The target is the flagellar FliJ protein from Listeria.

Target sequence: MSYQLENILQGIHKSLQEAIESGATSQVENLQFEKQVYEKRLMRLKLRTFLQGRVQQLVWKSQDQLNQEKHQFESWFQDMNHIENRLKLSFDSQTGEAIGHKLMHERNQVLRDYGDDYRALVKSIKIK

Starting minibinder: DLEEELEELAEGMKEAYDAGRDVLEDDDDEDEEDDEIYDLLDQLEEPEDDMRALIRSYRRLRRLFGGR

This is the structural model for those sequences.
């Protein structure tokens, strides 16, 4: 595709040179317009190819990073369960139980929010 | 570190999105090939927002567990 456009532009460049040397003013104007059209098409094709590669790279790197971290979420959830159990065993008063419940509620909410955000990102990263 | 990696990825997505938008906005010619560029940009918008949300929730989680 881009080789075809580059070949066309090379031919236009040669024809433009010949038209200038022979004083063919209207042919020069036509060739300059044609050159601009093909130059714009080539630039857009190159940019599209670059964007396709960049998007694919970003998506793959993001999926890879998320896969490396999926087990960390499970580890934090297990850590929180162990902390909750130790608090239940360590506190034998209404004040201690109230503090423990507040801590667990706060940690559960933060962990749930992280899990929700993680799942939302995994869902949105999919390539068409 | 997850936070640093996600910040770099989100910035890369923003840069790619902005570059594609600049090309589309600089030219009023509507082309069927522009639809492919729009599709690529749509693939980046939602993931960028989701990454920034995950970065924020990750920071809160790390503070609670004392990790980095």
């Amino acid at each position: 595709m881009s080789y075809q456009l580059e070949n066309i532009l090379q031919g236009i460049h040669k024809s433009l040179q010949e038209a200038i040397e022979s004083g063919a003013t209207s042919q020069v104007e036509n060739l300059q317009f044609e050159k601009q059209v093909y130059e714009k098409r080539l630039m857009r094709l190159k940019l599209r190819t670059f964007l396709q590669g960049r998007v694919q790279q970003l998506v793959w790197k993001s999926q890879d990073q998320l896969n490396q971290e999926k087990h960390q979420f499970e580890s934090w959830f297990q850590d929180m369960n162990h902390i909750e159990n130790r608090l239940k065993l360590s506190f034998d008063s209404q004040t201690g139980e109230a503090i423990g419940h507040k801590l667990m509620h706060e940690r559960n909410q933060v962990l749930r929010d992280y899990g929700d955000d993680y799942r939302a990102l995994v869902k949105s990263i999919k390539i068409k | 570190d997850l936070e640093e990696e996600l910040e770099e990825l989100a910035e890369g997505m923003k840069e790619a999105y902005d570059a594609g938008r600049d090309v589309l906005e600089d030219d009023d010619d509507e082309d069927e090939e522009d639809d492919e560029i729009y599709d690529l940009l749509d693939q980046l918008e939602e993931p960028e927002d989701d990454m920034r949300a995950l970065i924020r929730s990750y920071r809160r989680l790390r503070r609670l567990f004392g990790g980095r």

All structures and binding outcomes here are computed predictions, with no experimental measurement behind them.

Step 1 changes the starting binder, our first reference, by I37Y and R60H, and gives a poorer predicted binder. Y37 keeps the isoleucine's contact with target R48 and adds L51, but binder E36 stops packing on R48. H60 rests on target V110, giving up the arginine's salt bridge to D113. Histidine is shorter and mostly uncharged, so that loss is a plausible cost, though either change could be responsible.

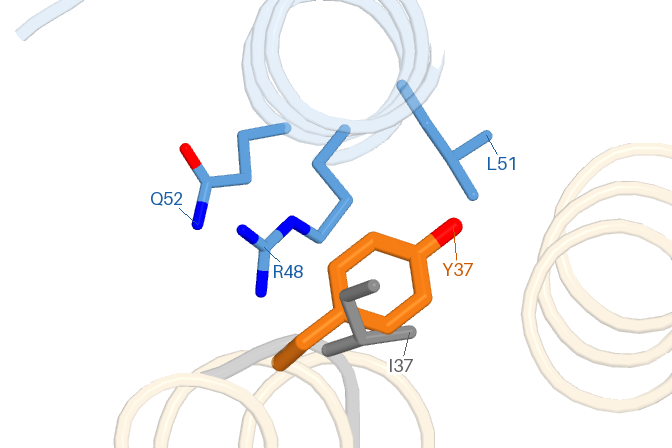
I37Y beside target R48, L51 and Q52, with the old side chain in gray, the new one in orange and target residues in blue. In every panel, a dashed line is a polar contact in that particular model; the description keeps to bonds found in a majority of the models.

Step 2 tries L2V with I37L, and the variant underperforms in silico. L2 lies against target Q65 and E69, while the shorter valine reaches only E69. L37 adds target L51 to its contact with R48, and again binder E36 stops packing on R48. Both replacements of I37 may disturb that neighbor, but neither is tested alone.

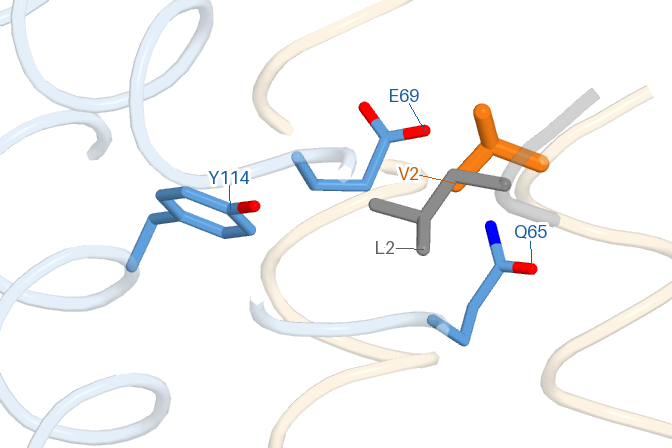
L2V with target Q65, E69 and Y114.

In step 3, L40S and D50T make a poorer predicted binder. Binder L40 covers target L51, Q52 and V55, which the small, polar serine only grazes. T50 preserves the aspartate's packing on target A120 and L121 and its hydrogen bond to S124. The lost hydrophobic cover at position 40 is therefore the likelier cause.

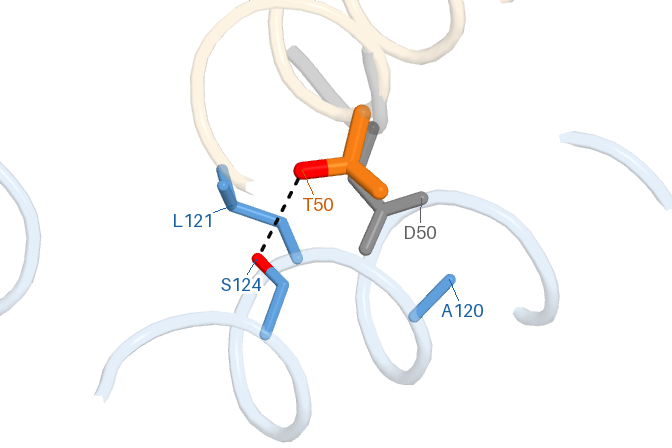
D50T with target A120, L121 and S124.

Step 4 combines E46T and L54N and underperforms by a wide margin in silico. The model cannot place this variant reliably, leaving only the old contacts to reason from. Binder E46 touches target S124, and binder L54 sits among target Y114, D117 and Y118. Asparagine is close to leucine in size, but its polar amide probably suits those aromatic rings poorly.

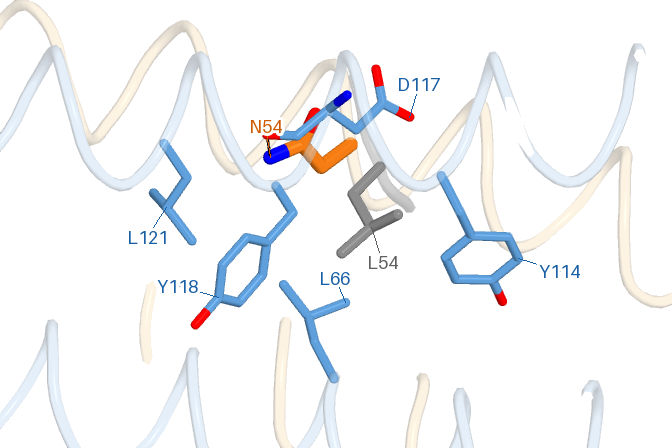
L54N with target L66, Y114, D117, Y118 and L121.

Step 5, S57E with F65I, yields a much poorer predicted binder, with no dependable bound structure. In the reference, S57 packs on target Y114 and hydrogen-bonds to D117, so glutamate would bring a negative charge beside another. Binder F65 lies on target W76, D79 and M80, where a branched isoleucine may fit less well than a flat ring. Either could explain the result.

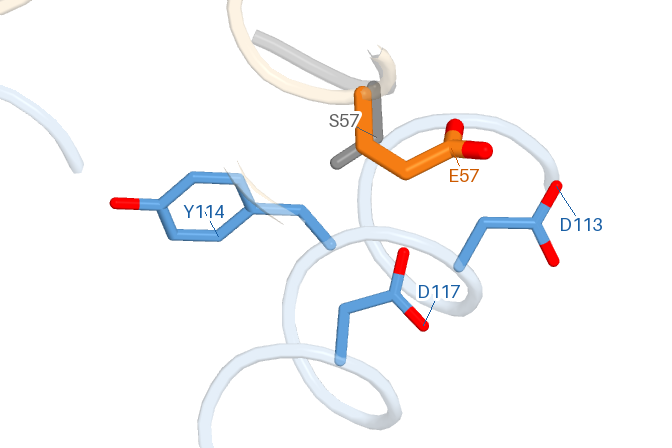
S57E with target D113, Y114 and D117.

Step 6 brings D34S and L40F, and predicted binding stays about level. In the binder's loop, S34 replaces a salt bridge to target R44 with a hydrogen bond. F40 retains target L51, Q52 and V55 and extends to R48 and I127, while contacts along the binder's first helix shift. Position 40 seems to accept a larger hydrophobic group, but the reference stays unchanged.

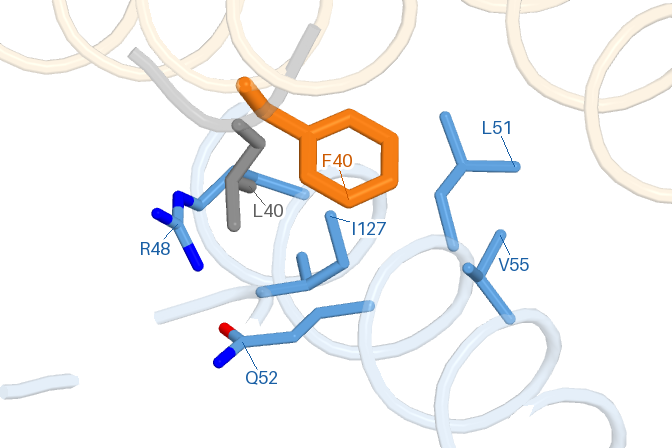
L40F with target R48, L51, Q52, V55 and I127, the old binder laid onto the new pose.

With L9F and F65Q, step 7 heavily underperforms in silico, and its placement on the target is uncertain. Binder L9 fits against target K61 and S62, where a ring might be too bulky. Glutamine at binder position 65 would put a polar group against target W76 and M80. The two effects cannot be separated.

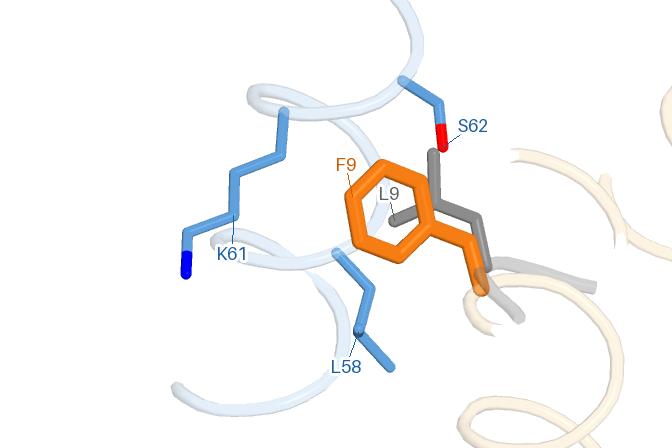
L9F with target L58, K61 and S62.

Step 8 pairs E36S with L44F, and the result is a far poorer predicted binder. No trustworthy complex emerges. Serine cannot reproduce the salt bridge and packing that binder E36 makes with target R48. Binder L44 rests on target V55, and phenylalanine may crowd that spot, so lost attraction and excess bulk are both possible causes.

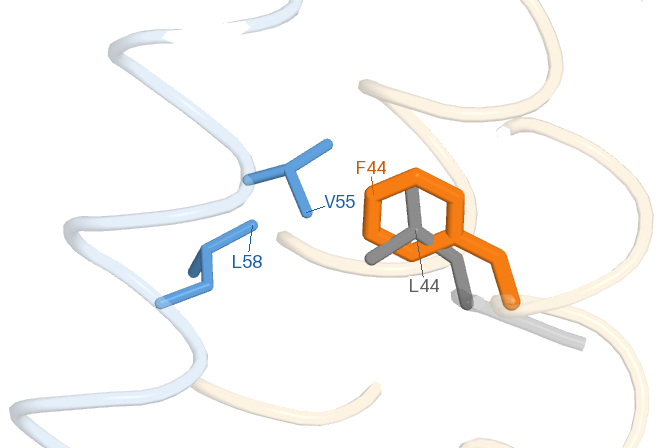
L44F with target V55 and L58, the variant laid onto the earlier design's pose.

Step 9 introduces E5R and A16T, which together outperform the reference in silico. R5 keeps the glutamate's packing on target Q65 and adds a hydrogen bond to it. Where A16 only brushes the target, T16 packs on target R54 and hydrogen-bonds to it. Binder L24 and I37 also settle on target L47, although binder L40 leaves V55. Both new side chains plausibly help, and this design becomes the reference.

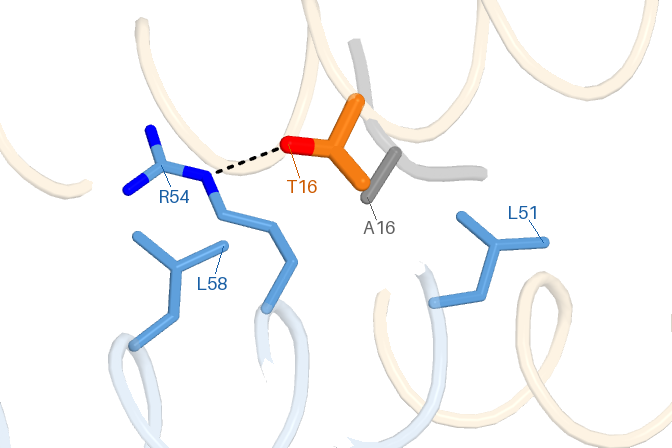
A16T with target L51, R54 and L58.

In step 10, L2A and L54D produce a much poorer predicted binder that the model cannot dock with confidence. Alanine removes most of the side chain lying on target Q65 and E69. Aspartate at binder position 54 would place a charge between target Y114 and Y118, next to the like-charged D117. Together with step 4, this suggests that the position needs a hydrophobic residue, though both tests include a second change.

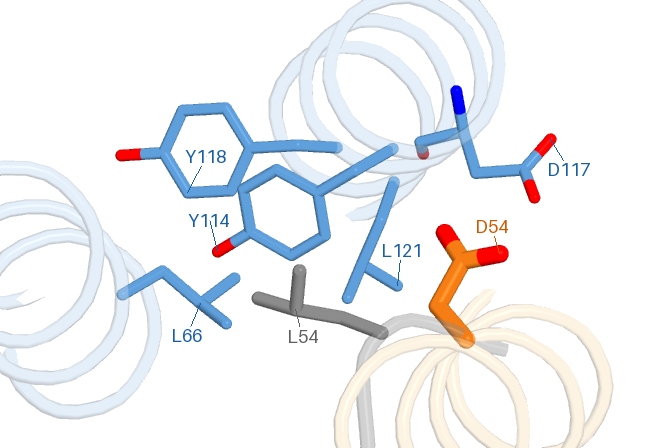
L54D with target L66, Y114, D117, Y118 and L121.

Step 11 makes G12S and L24I and performs much like the reference in silico. Serine, like the glycine before it, only skims target R54 and L58, and isoleucine takes over leucine's contact with target L47. These modest swaps leave the contacts as they were, and neither is kept.

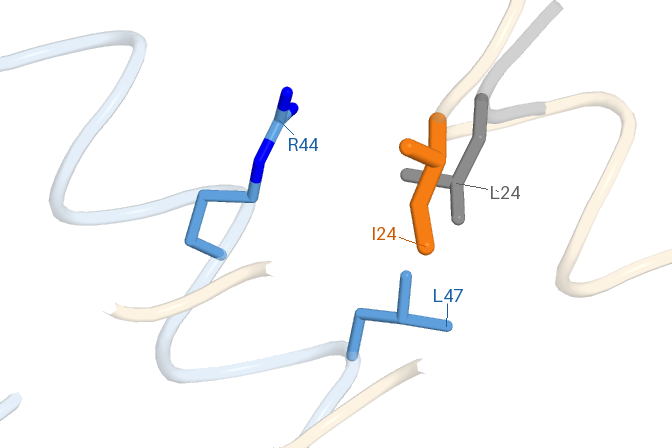
L24I with target R44 and L47.

Step 12, carrying D34E and S57G, underperforms in silico. E34 keeps the salt bridge to target R44 but no longer packs against it. G57 loses the hydrogen bond to target D117 and most of the contact with Y114, and binder R60 loses its salt bridge to D113. Glycine also tends to destabilize helices, making S57G the more likely culprit.

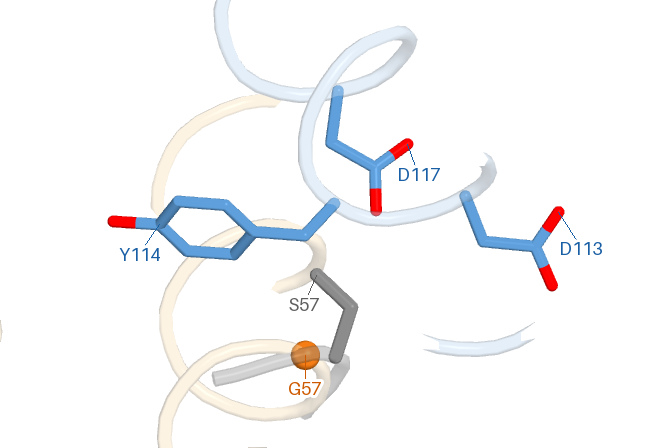
S57G with target D113, Y114 and D117.

Step 13 tests L64A and R68N, giving neither a better nor a poorer predicted binder. L64 packs on target R107 and V110, whereas A64 has just a backbone hydrogen bond to R107. The terminal R68 hardly reaches target S75 and W76, and N68 makes no lasting contact. These outlying side chains appear dispensable, but the reference stands.

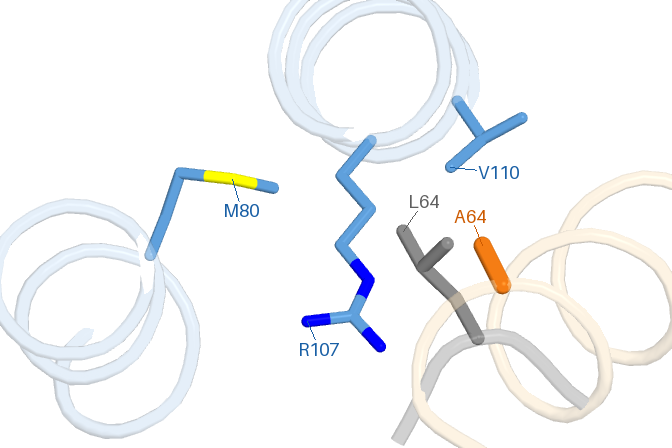
L64A with target M80, R107 and V110.

Step 14 repeats L64A, now with E11D, and again matches the reference in silico. Binder position 11 has no stable target contact with either acid, and A64 shows the same backbone bond to target R107. This strengthens the inference that the leucine's packing adds little. Neither change is carried forward.

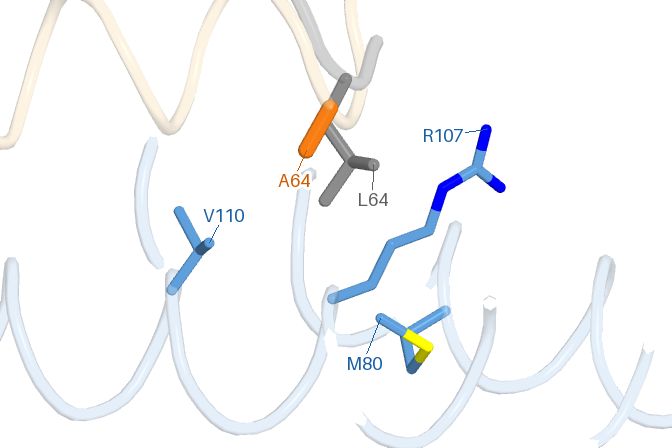
L64A, here paired with E11D, beside target M80, R107 and V110.

For step 15 the changes are D34N and F65L, and predicted binding is essentially unchanged. N34 hydrogen-bonds to target R44, while binder D29 and D31 take over the salt bridging. L65 loses target D79 but still covers W76 and M80. An aromatic ring thus seems optional here, and the earlier isoleucine and glutamine variants may have suffered from shape, polarity or their accompanying changes. The reference is retained.

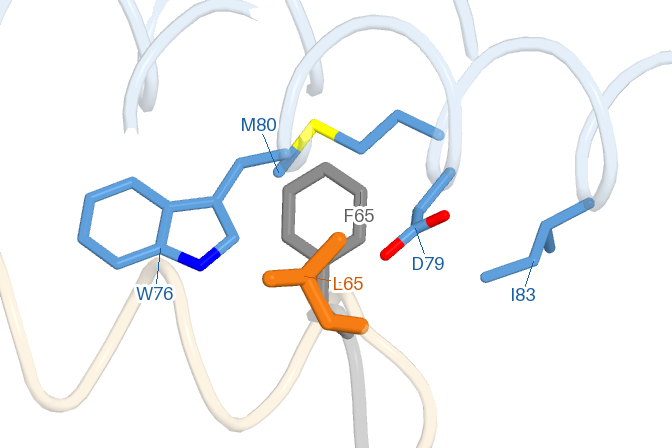
F65L with target W76, D79, M80 and I83.

Step 16 applies D27N and P47S and gives a better predicted binder. N27 trades salt bridges to target K40 and R44 for packing on M43. S47 replaces proline's packing on target S124 and I125 with a hydrogen bond to the S124 backbone. Binder E36 gains a hydrogen bond to target Q52 and binder L40 regains V55, while binder D34 releases target R44. Removing a proline may let the second helix sit more comfortably, though the credit cannot be divided. Both changes enter the reference.

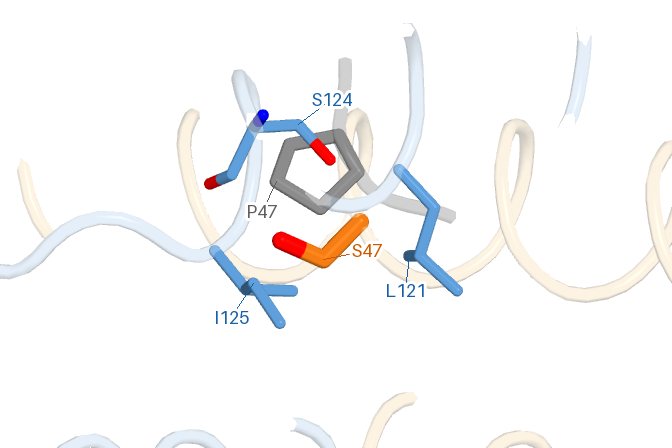
P47S with target L121, S124 and I125.

Step 17 combines L6A and D26A, and this design outperforms the reference in silico. A6 packs on target Q65, which the larger leucine scarcely touches. Binder L2 shifts onto target Q68 and Q72 and meets Q65 through a backbone hydrogen bond, suggesting that the smaller neighbor lets the helix reseat. Position 26 has no steady target contact before or after, so any benefit there may come from alanine favoring a helix and thinning a crowded run of negative charges. Both changes are kept.

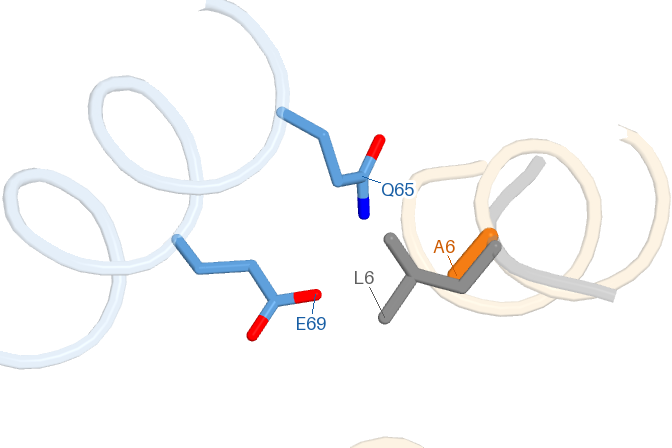
L6A with target Q65 and E69.

The best design overall carries E5R, L6A, A16T, D26A, D27N and P47S. It is a far better predicted binder than the start, with a confidently modelled interface in which R5 now forms a salt bridge to target D64.

Final sequence: DLEERAEELAEGMKETYDAGRDVLEANDDEDEEDDEIYDLLDQLEESEDDMRALIRSYRRLRRLFGGR

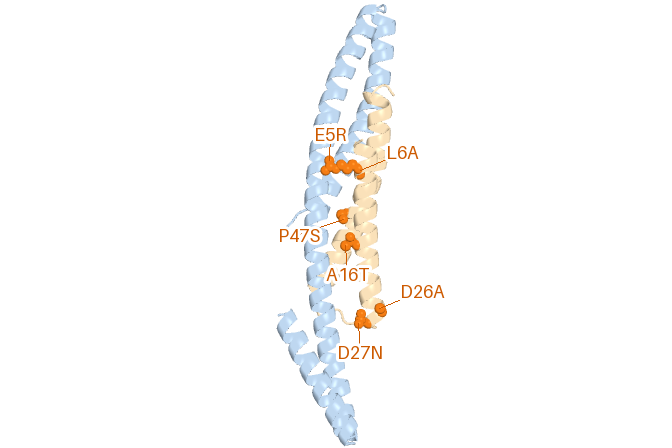
The whole final complex, with the target in pale blue, the binder in pale orange and side chains that differ from the start as orange spheres.

The predictions favor a binder whose second helix lays hydrophobic side chains along this target. Binder L54 meets target Y114 and Y118, with binder Y58 and L61 also on Y114. Position 65 suits phenylalanine or leucine against target W76 and M80, and position 40 suits either against target L51 and V55. Binder I37 and L44 are best left alone on present evidence. Among the polar contacts, the predictions favor a small hydrogen-bonding residue at position 57 for target D117 and an acid at position 36 for target R48.

On the first helix, the favored pattern keeps L2 and L9, with arginine at 5 and alanine at 6 near target D64 and Q65, threonine at 16 for target R54, and asparagine at 27 for target M43. Serine is preferred to proline at binder position 47, while the loop's individual salt bridges and the side chain at 64 seem to matter little. The changes to avoid are polar or charged residues at 54, serine at 36 or 40, glutamate or glycine at 57, isoleucine or glutamine at 65, and phenylalanine at 9 or 44. Because every change is tested as half of a pair, these are inferred preferences, and real binding remains unknown.